Q: The target is a type 11 methyltransferase from Gammaproteobacteria: MHDPDREFTGKYEEAGRIGGMLLDRFYSAVHRLLAPHLRERSALLEVGCGAGYSSQRLLRWLPESASFLGSDVGETLLEKAAARNPGAKFARQSVYELALPDKSVDVVVMLEVLEHLEFPERALVELQRVSREAVILSTPREPLWRFLNFCRGKYVRDLGNTPGHIQHWSSRGLCRQVQAHFEVCDVARPIPWTVLSLKPRQ

The starting nanobody, numbered sequentially along its chain, is: QVQLVETGGGLVQPGGSLKLSCAASGSISSALFVGWYRQAPGKQRELVATMDSEGSTDSEDSVKGRFTISRDNAKNTVYLQMNSLKPEDTAVYYCNALIAGNRLEDYWGQGTQVTVSS

The two are predicted to dock like this:
Amino acid sequence: MHDPDREFTGKYEEAGRIGGMLLDRFYSAVHRLLAPHLRERSALLEVGCGAGYSSQRLLRWLPESASFLGSDVGETLLEKAAARNPGAKFARQSVYELALPDKSVDVVVMLEVLEHLEFPERALVELQRVSREAVILSTPREPLWRFLNFCRGKYVRDLGNTPGHIQHWSSRGLCRQVQAHFEVCDVARPIPWTVLSLKPRQ
Amino acid sequence: QVQLVETGGGLVQPGGSLKLSCAASGSISSALFVGWYRQAPGKQRELVATMDSEGSTDSEDSVKGRFTISRDNAKNTVYLQMNSLKPEDTAVYYCNALIAGNRLEDYWGQGTQVTVSS
């Protein structure tokens, strides 16, 4: 069961009012962790922007003088992202090898991407390499995420596992996963997600 | 630091053509995007056309088939060929480049006025 729209936000908006409330709490947490890093002329990279739903929220928060680049591997998704966010820039890039110089970006935002990656450590190295100030990163909070899916009857054959999720972390486990590359500066836990504010190590 | 300077604006009759030029003070061959935006009085600045580093172009629906973005990397210049101009194309046109040098940054020109005659 492949969903061609990998955009996290779009899925939950389709799930009705309850999904919308969860998304609002999620983005409030992202905003709280991100806002201290949004200054005049900030450079922000979004990795795994999908069809641009999350990008739309990020762009509303950015100062006018800031620069934004959204990136994903899906060309069709990037076309949708550009259409949804007229005037914003979206480029095809792999998280495993970002076509950007070292420390060329002030803040990286990567929401609901790491759990889909075959090589999450390689991605973390690239995020560390390109980011100067901060990385805001989110994943589903396991086992709570799988338990909630199972209780709602979703993905029963997979014990609540969302198809395409090949990595699973508790909040504490996610912190351990990233600590070789980042200092964990803050943790938010909007149900059923973990959102981290990270500072790249030298 | 890159400076962008637009030229080629002016007054033109409906149905006419103009070619805008944007001279860059530094290399634009490494730009992730080059583009043209416009702003009419009382309106927000809107995208007109962009070109990525691979030469792929995109343009706003209202100008498709009429406007063509191009660039000459040897001259560090970006162009906008505007054909079949309409009164609603009247605006200040701005050149833009997104460049990932020592930091990812948008550069903007000062703008050039295009007026399609009444």
């Amino acid at each position: 069961m492949h969903d061609p729209d990998r955009e996290f936000t779009g899925k939950y908006e389709e799930a009705g009012r309850i999904g919308g409330m969860l998304l609002d709490r999620f983005y409030s947490a992202v905003h709280r962790l991100l806002a201290p890093h949004l200054r005049e002329r900030s450079a922000l990279l979004e990795v795994g922007c999908g069809a641009g739903y999350s990008s739309q929220r990020l762009l509303r928060w950015l100062p006018e003088s800031a620069s934004f680049l959204g990136s994903d591997v899906g060309e069709t998704l990037l076309e949708k992202a550009a259409a949804r966010n007229p005037g914003a820039k979206f480029a095809r890039q792999s998280v495993y090898e970002l076509a950007l110089p070292d420390k060329s970006v002030d803040v990286v935002v990567m929401l609901e991407v790491l759990e889909h990656l075959e090589f999450p450590e390689r991605a973390l190295v690239e995020l560390q390499r390109v980011s100067r100030e901060a990385v805001i990163l989110s994943t589903p909070r396991e086992p709570l995420w799988r338990f909630l899916n199972f209780c709602r009857g979703k993905y029963v054959r997979d014990l609540g596992n969302t198809p395409g999720h090949i990595q699973h972390w508790s909040s504490r486990g996610l912190c351990r996963q990233v600590q070789a590359h980042f200092e964990v500066c803050d943790v938010a836990r909007p149900i059923p997600w973990t959102v981290l504010s990270l500072k790249p190590r030298q | 630091q890159v400076q962008l300077v637009e030229t080629g604006g002016g007054l033109v009759q409906p149905g006419g053509s103009l070619k805008l030029s944007c001279a860059a003070s530094g290399s634009i061959s490494s730009a992730l995007f080059v583009g043209w935006y416009r702003q009419a009085p009382g309106k927000q600045r809107e995208l007109v056309a962009t070109m990525d580093s691979e030469g792929s172009t995109d343009s706003e629906d209202s100008v498709k088939g009429r406007f063509t973005i191009s660039r000459d990397n040897a001259k560090n210049t970006v162009y906008l060929q505007m054909n079949s101009l309409k009164p609603e194309d009247t605006a200040v046109y701005y050149c833009n480049a997104l460049i990932a040098g020592n930091r990812l940054e948008d550069y903007w020109g000062q703008g050039t006025q295009v007026t399609v005659s009444s």

A: All structures and binding effects here are predictions from modelled interfaces, not measurements.

Q: What does E54D, in the nanobody's CDR2, do?

A: Predicted binding is greatly reduced. E54 has no consistent contact with the target, yet shortening it to aspartate leaves the nanobody without a reliable pose. The contacts don't explain this.

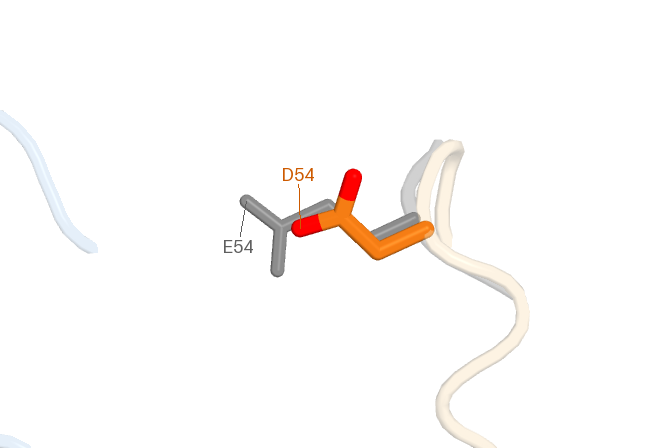
E54D overlaid on the template's pose, with the old side chain gray and the new one orange; target residues, blue in these close-ups, are too distant to appear. The close-ups each come from a single predicted structure, whose polar contacts are dashed; some don't hold up in repeat predictions, and the text doesn't count them.

Q: And E54D together with N102S in CDR3?

A: Predicted affinity is again far lower. The backbone of N102 hydrogen-bonds to target R132, whereas the double mutant finds no dependable placement. E54D does that alone, so this says little about serine.

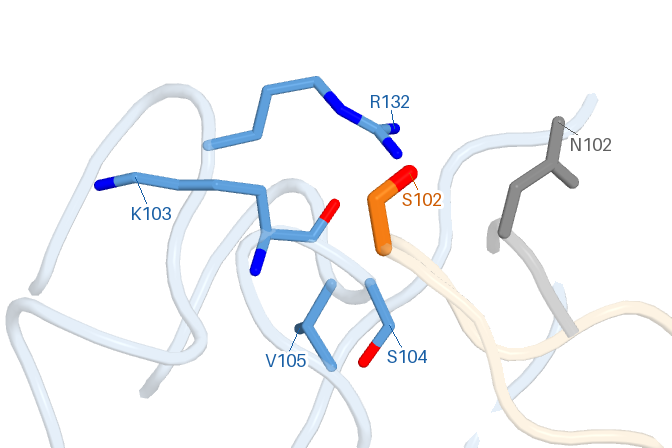
N102S overlaid on the template's pose, with target K103, S104, V105 and R132.

Q: How does D106V in CDR3 fare?

A: It is predicted to be strongly deleterious. The nanobody's aspartate forms a salt bridge with target K89 and hydrogen-bonds to S67 through both backbone and side chain. Valine has neither charge nor a polar side chain, which may be why no convincing complex emerges.

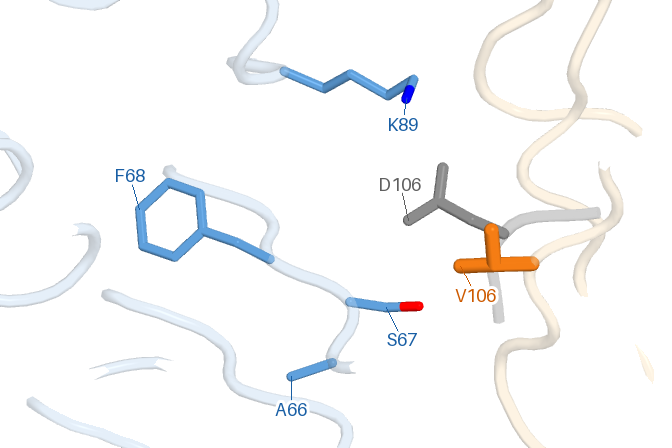
D106V overlaid on the template's pose, with target A66, S67, F68 and K89.

Q: What about L104R, also in CDR3?

A: Predicted binding is sharply reduced. L104 makes a backbone-to-backbone hydrogen bond with target S104, but with arginine the pose becomes uncertain. The nearby target strands are largely hydrophobic and probably accommodate a charge poorly.

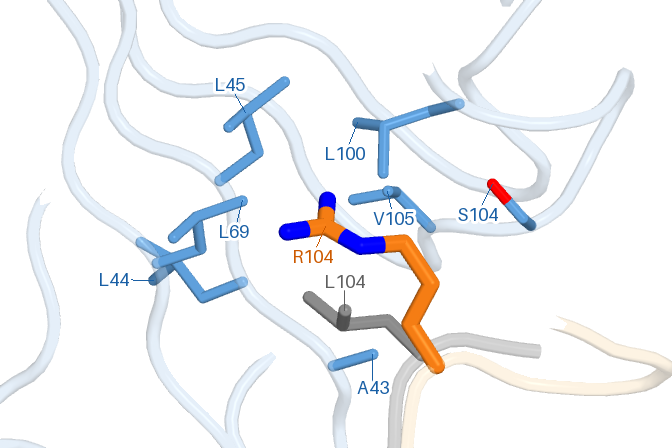
L104R overlaid on the template's pose, with target residues including A43, L45, L69 and V105.

Q: And L104M?

A: Predicted affinity is higher, and this mutant becomes the template, the design that further mutations build on. Methionine keeps the backbone bond to target S104 and adds packing against A43, S67, L69 and V105. Being unbranched, flexible and nonpolar, it seems to settle into this surface better than leucine.

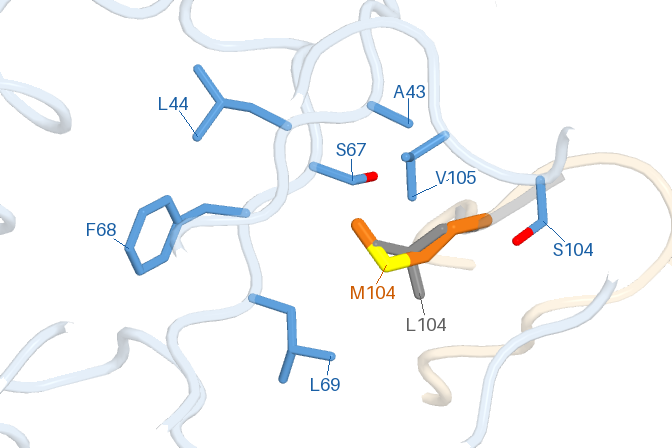
L104M with target residues including A43, S67, L69, S104 and V105.

Q: What happens with N102S, without the CDR2 mutation?

A: Predicted binding is much reduced. Serine retains the backbone hydrogen bond to target R132, so the contacts offer no explanation. Asparagine might help shape the loop.

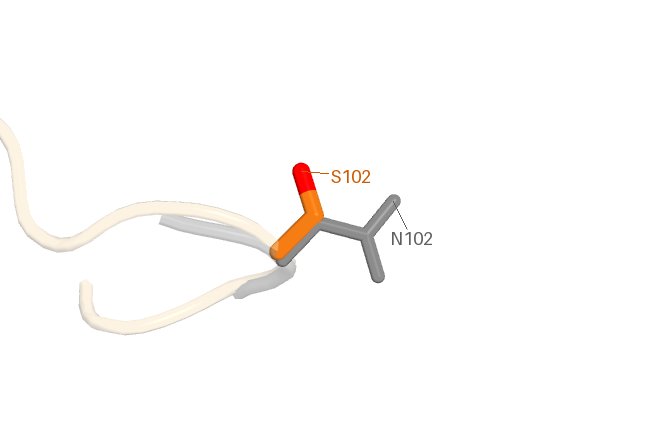
N102S, with no target residue near enough to be drawn.

Q: What of F33E in CDR1, paired with E105Q in CDR3?

A: The pair is predicted to be highly deleterious. In the template, F33 rests against target K89 and A91, while E105 forms a salt bridge with R41. The mutant gives up both the ring and that charge and has no reliable pose. Either mutation could be responsible.

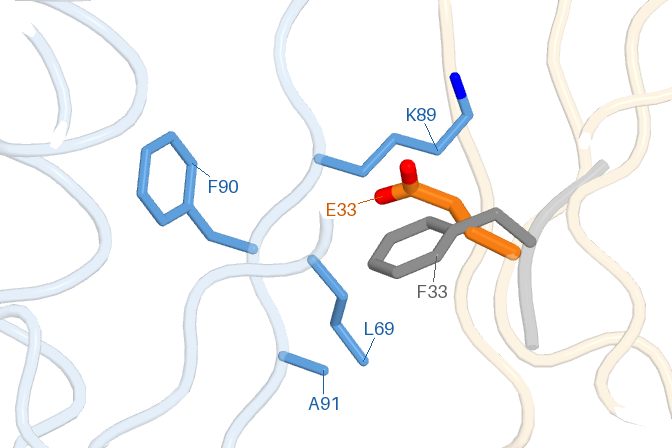
F33E with target L69, K89, F90 and A91.

Q: How does A100L in CDR3 compare?

A: Predicted binding is improved, and the mutation joins L104M in the template. Alanine touches only target P101, while leucine also reaches the target's own L100. Elsewhere, nanobody L32 now lies against target L69. Covering more nonpolar surface plausibly accounts for the gain.

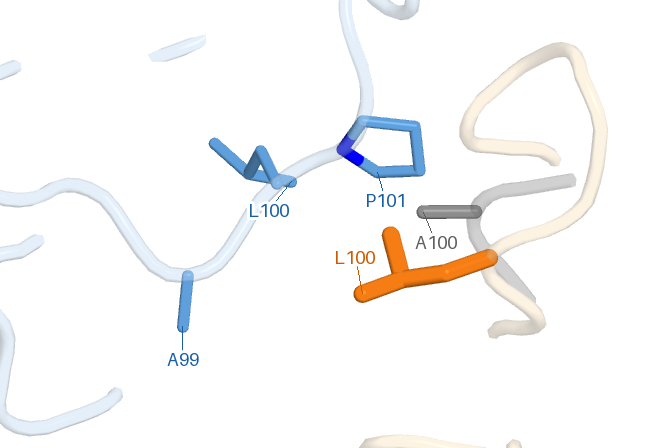
A100L with target A99, L100 and P101.

Q: What does R103M do in CDR3?

A: It lowers predicted affinity. R103 hydrogen-bonds to the backbone of target R41 and forms a salt bridge with target D106, though it also lies against the like-charged R132. Methionine packs against target S104, V105 and R132, and nanobody L98 gains contact with L69. That apparently doesn't repay the lost polar interactions.

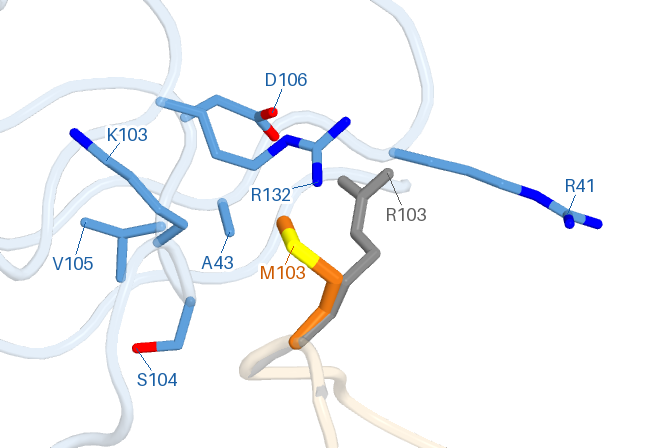
R103M with target residues including R41, S104, V105, D106 and R132.

Q: And L98F with E105R, both in CDR3?

A: Together they are predicted to be beneficial, and both enter the template. L98 touches target K89, whereas phenylalanine spans F68, L69 and K89, and nanobody M104 gains contact with target L44 and F68. Meanwhile, E105R trades a salt bridge with target R41 for a nearby like charge. The packing may outweigh that repulsion, but neither mutation is tested alone.

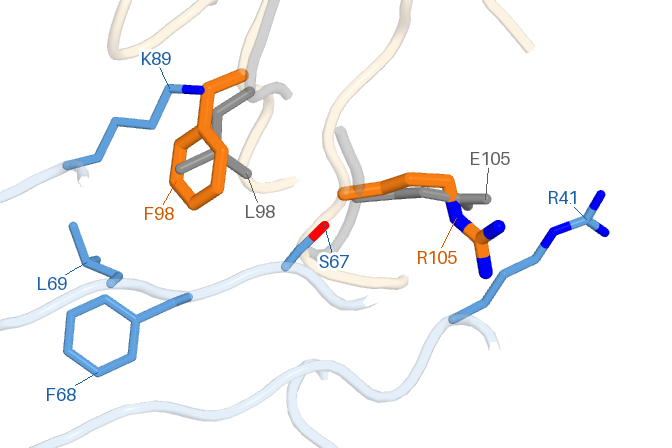
L98F and E105R with target R41, S67, F68, L69 and K89.

Q: What about D106N?

A: Predicted binding is reduced. Asparagine keeps the backbone bond to target S67 but loses the side-chain one, and the salt bridge with K89 becomes a neutral hydrogen bond. Taken with the valine mutant, this suggests that polarity helps here and a negative charge helps more.

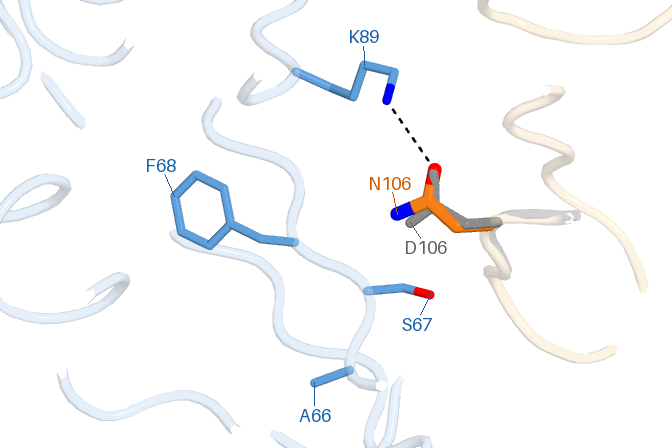
D106N with target A66, S67, F68 and K89.

Q: How does F98W fare?

A: Predicted affinity is far lower. Phenylalanine fits against target F68, L69 and K89, but tryptophan yields no trustworthy pose. Its double ring may be too bulky for the space.

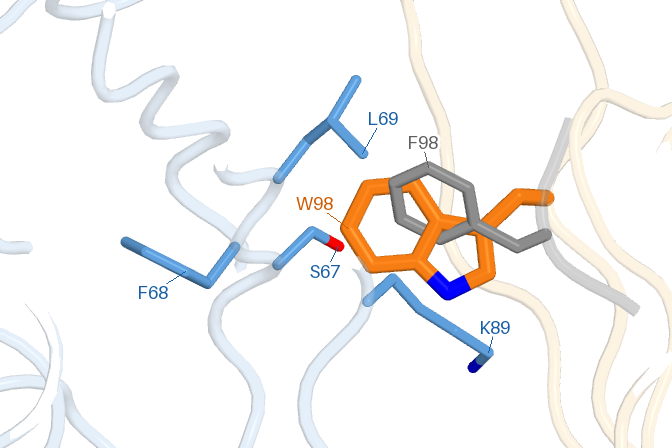
F98W with target S67, F68, L69 and K89.

Q: What does R105Y do?

A: It is predicted to be strongly deleterious. Locally it looks attractive, since tyrosine removes the like-charge pairing with target R41 and instead packs against and hydrogen-bonds to it. However, nanobody M104 loses target F68, and nanobody D106 loses its side-chain bond to S67. The ring may pull its CDR3 neighbors out of position.

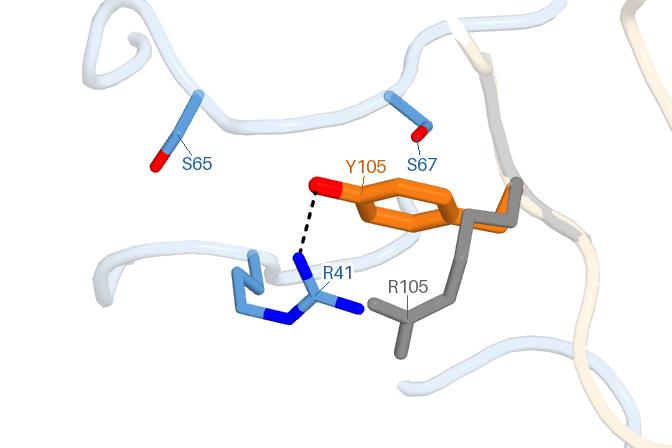
R105Y with target R41, S65 and S67.

Q: And M104L, restoring the starting residue?

A: Predicted binding is greatly reduced. Leucine keeps the backbone bond to target S104 and touches L69 and V105, but gives up A43, L44, S67 and F68. Nanobody L32 also loses target L69, and R105 is no longer close to R41. This supports the idea that methionine's shape matters beyond hydrophobicity alone.

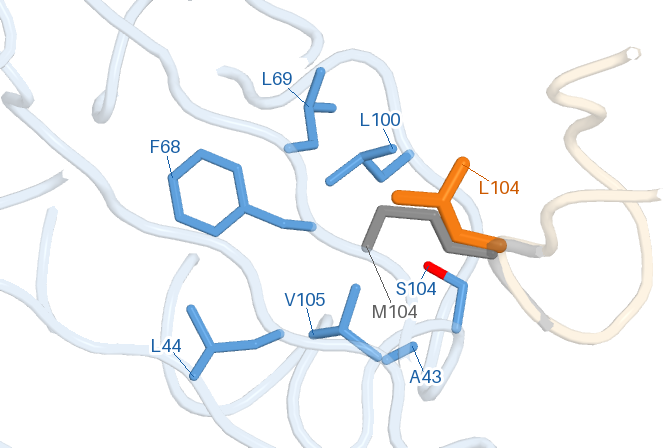
M104L with target residues including A43, L44, F68, L69 and V105.

Q: What happens with L32T in CDR1?

A: Predicted affinity is much lower. L32 leans on target L69, and with threonine the nanobody has no dependable placement. A shorter, more polar side chain probably covers that leucine poorly.

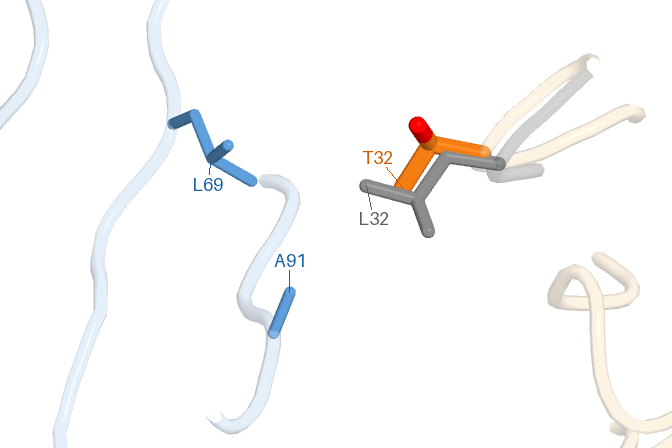
L32T with target L69 and A91.

Q: How about F98V?

A: The mutation is predicted to be highly deleterious. Valine keeps target K89 but loses F68 and L69. Nanobody F33 also loses target F90, and M104 loses L44 and F68, although nanobody L100 regains P101. Valine seems too small to support the surrounding packing, just as tryptophan seems too large.

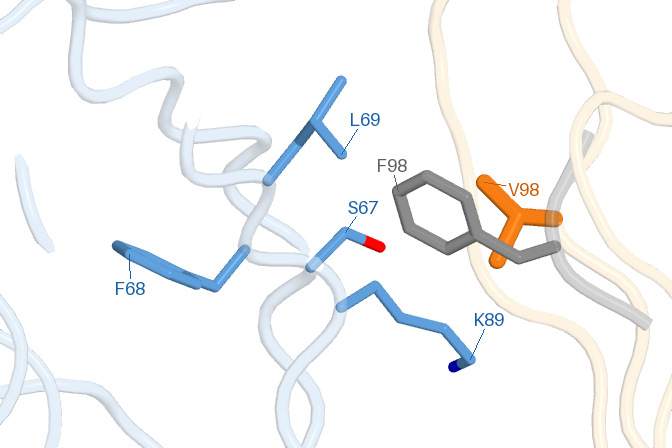
F98V with target S67, F68, L69 and K89.

Q: What of F33S combined with L100E?

A: Predicted binding is severely reduced. In the template, F33 packs against target K89 and F90, and nanobody L100 against target L100. With both replaced by polar residues, no convincing complex forms. Lost hydrophobic contact is a likely cause, but the two effects can't be separated.

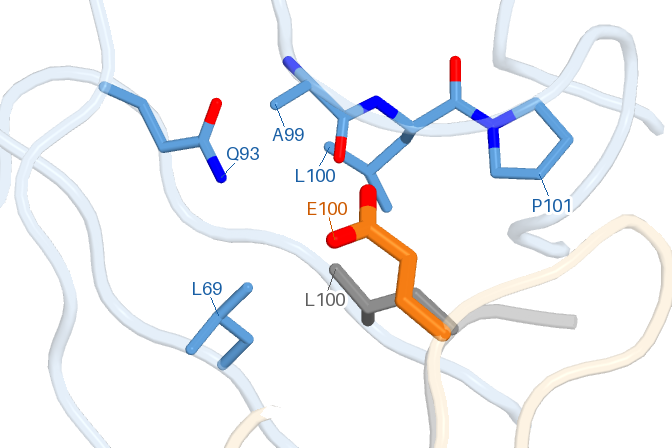
L100E overlaid on the template's pose, with target L69, Q93, A99, L100 and P101.

Q: And L100F?

A: Predicted affinity is lower. Leucine touches target L100, and phenylalanine adds L69 and P101, so the contacts don't explain the decline. The rigid ring may simply fit less comfortably.

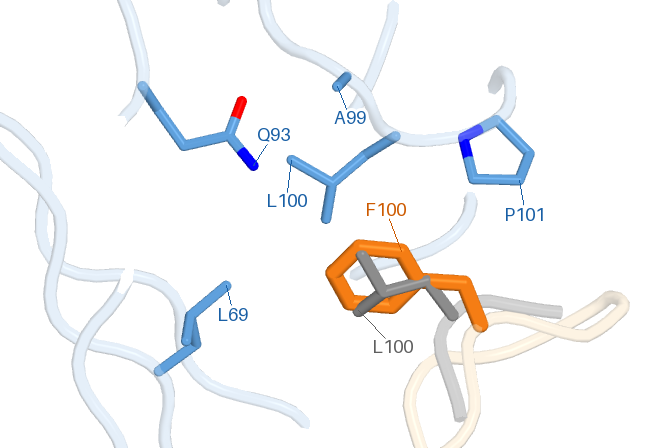
L100F with target L69, Q93, A99, L100 and P101.

Q: Which design is best overall?

A: The template carrying L98F, A100L, L104M and E105R, all in CDR3. Its predicted affinity is far higher than the starting nanobody's, and its interface is modelled with confidence.

Its sequence is: QVQLVETGGGLVQPGGSLKLSCAASGSISSALFVGWYRQAPGKQRELVATMDSEGSTDSEDSVKGRFTISRDNAKNTVYLQMNSLKPEDTAVYYCNAFILGNRMRDYWGQGTQVTVSS

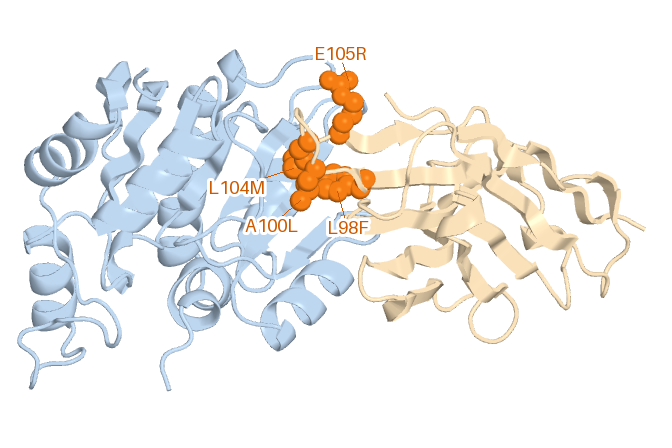
The final complex, with the target pale blue, the nanobody pale orange and side chains that differ from the start as orange spheres.

Q: What does this target want from a binder?

A: The predictions favor well-fitted hydrophobic side chains on the target's strands, especially around F68 and L69. On the nanobody, that means flexible methionine at 104, phenylalanine at 98 and leucine at 32, with another leucine at 100 facing the target's L100 loop. F33 packs against target K89 and F90, though it is only ever changed alongside another residue.

They also favor charged anchors: nanobody D106 for target K89 and S67, and nanobody R103 for target D106. Nanobody Y37 and N96 hydrogen-bond to target K89, and Y37 and L47 cover target G87, but none of these is varied. R105 belongs to the best design without evidence that it helps by itself.

The predictions argue against neutralizing those anchors, putting arginine or leucine at nanobody position 104, or using valine or tryptophan at 98. They also disfavor threonine at 32, aromatic rings such as phenylalanine at 100 or tyrosine at 105, and the mild-looking E54D and N102S. Extra contacts at one position are not enough, and the mutants with improved predicted binding add packing while preserving the anchors.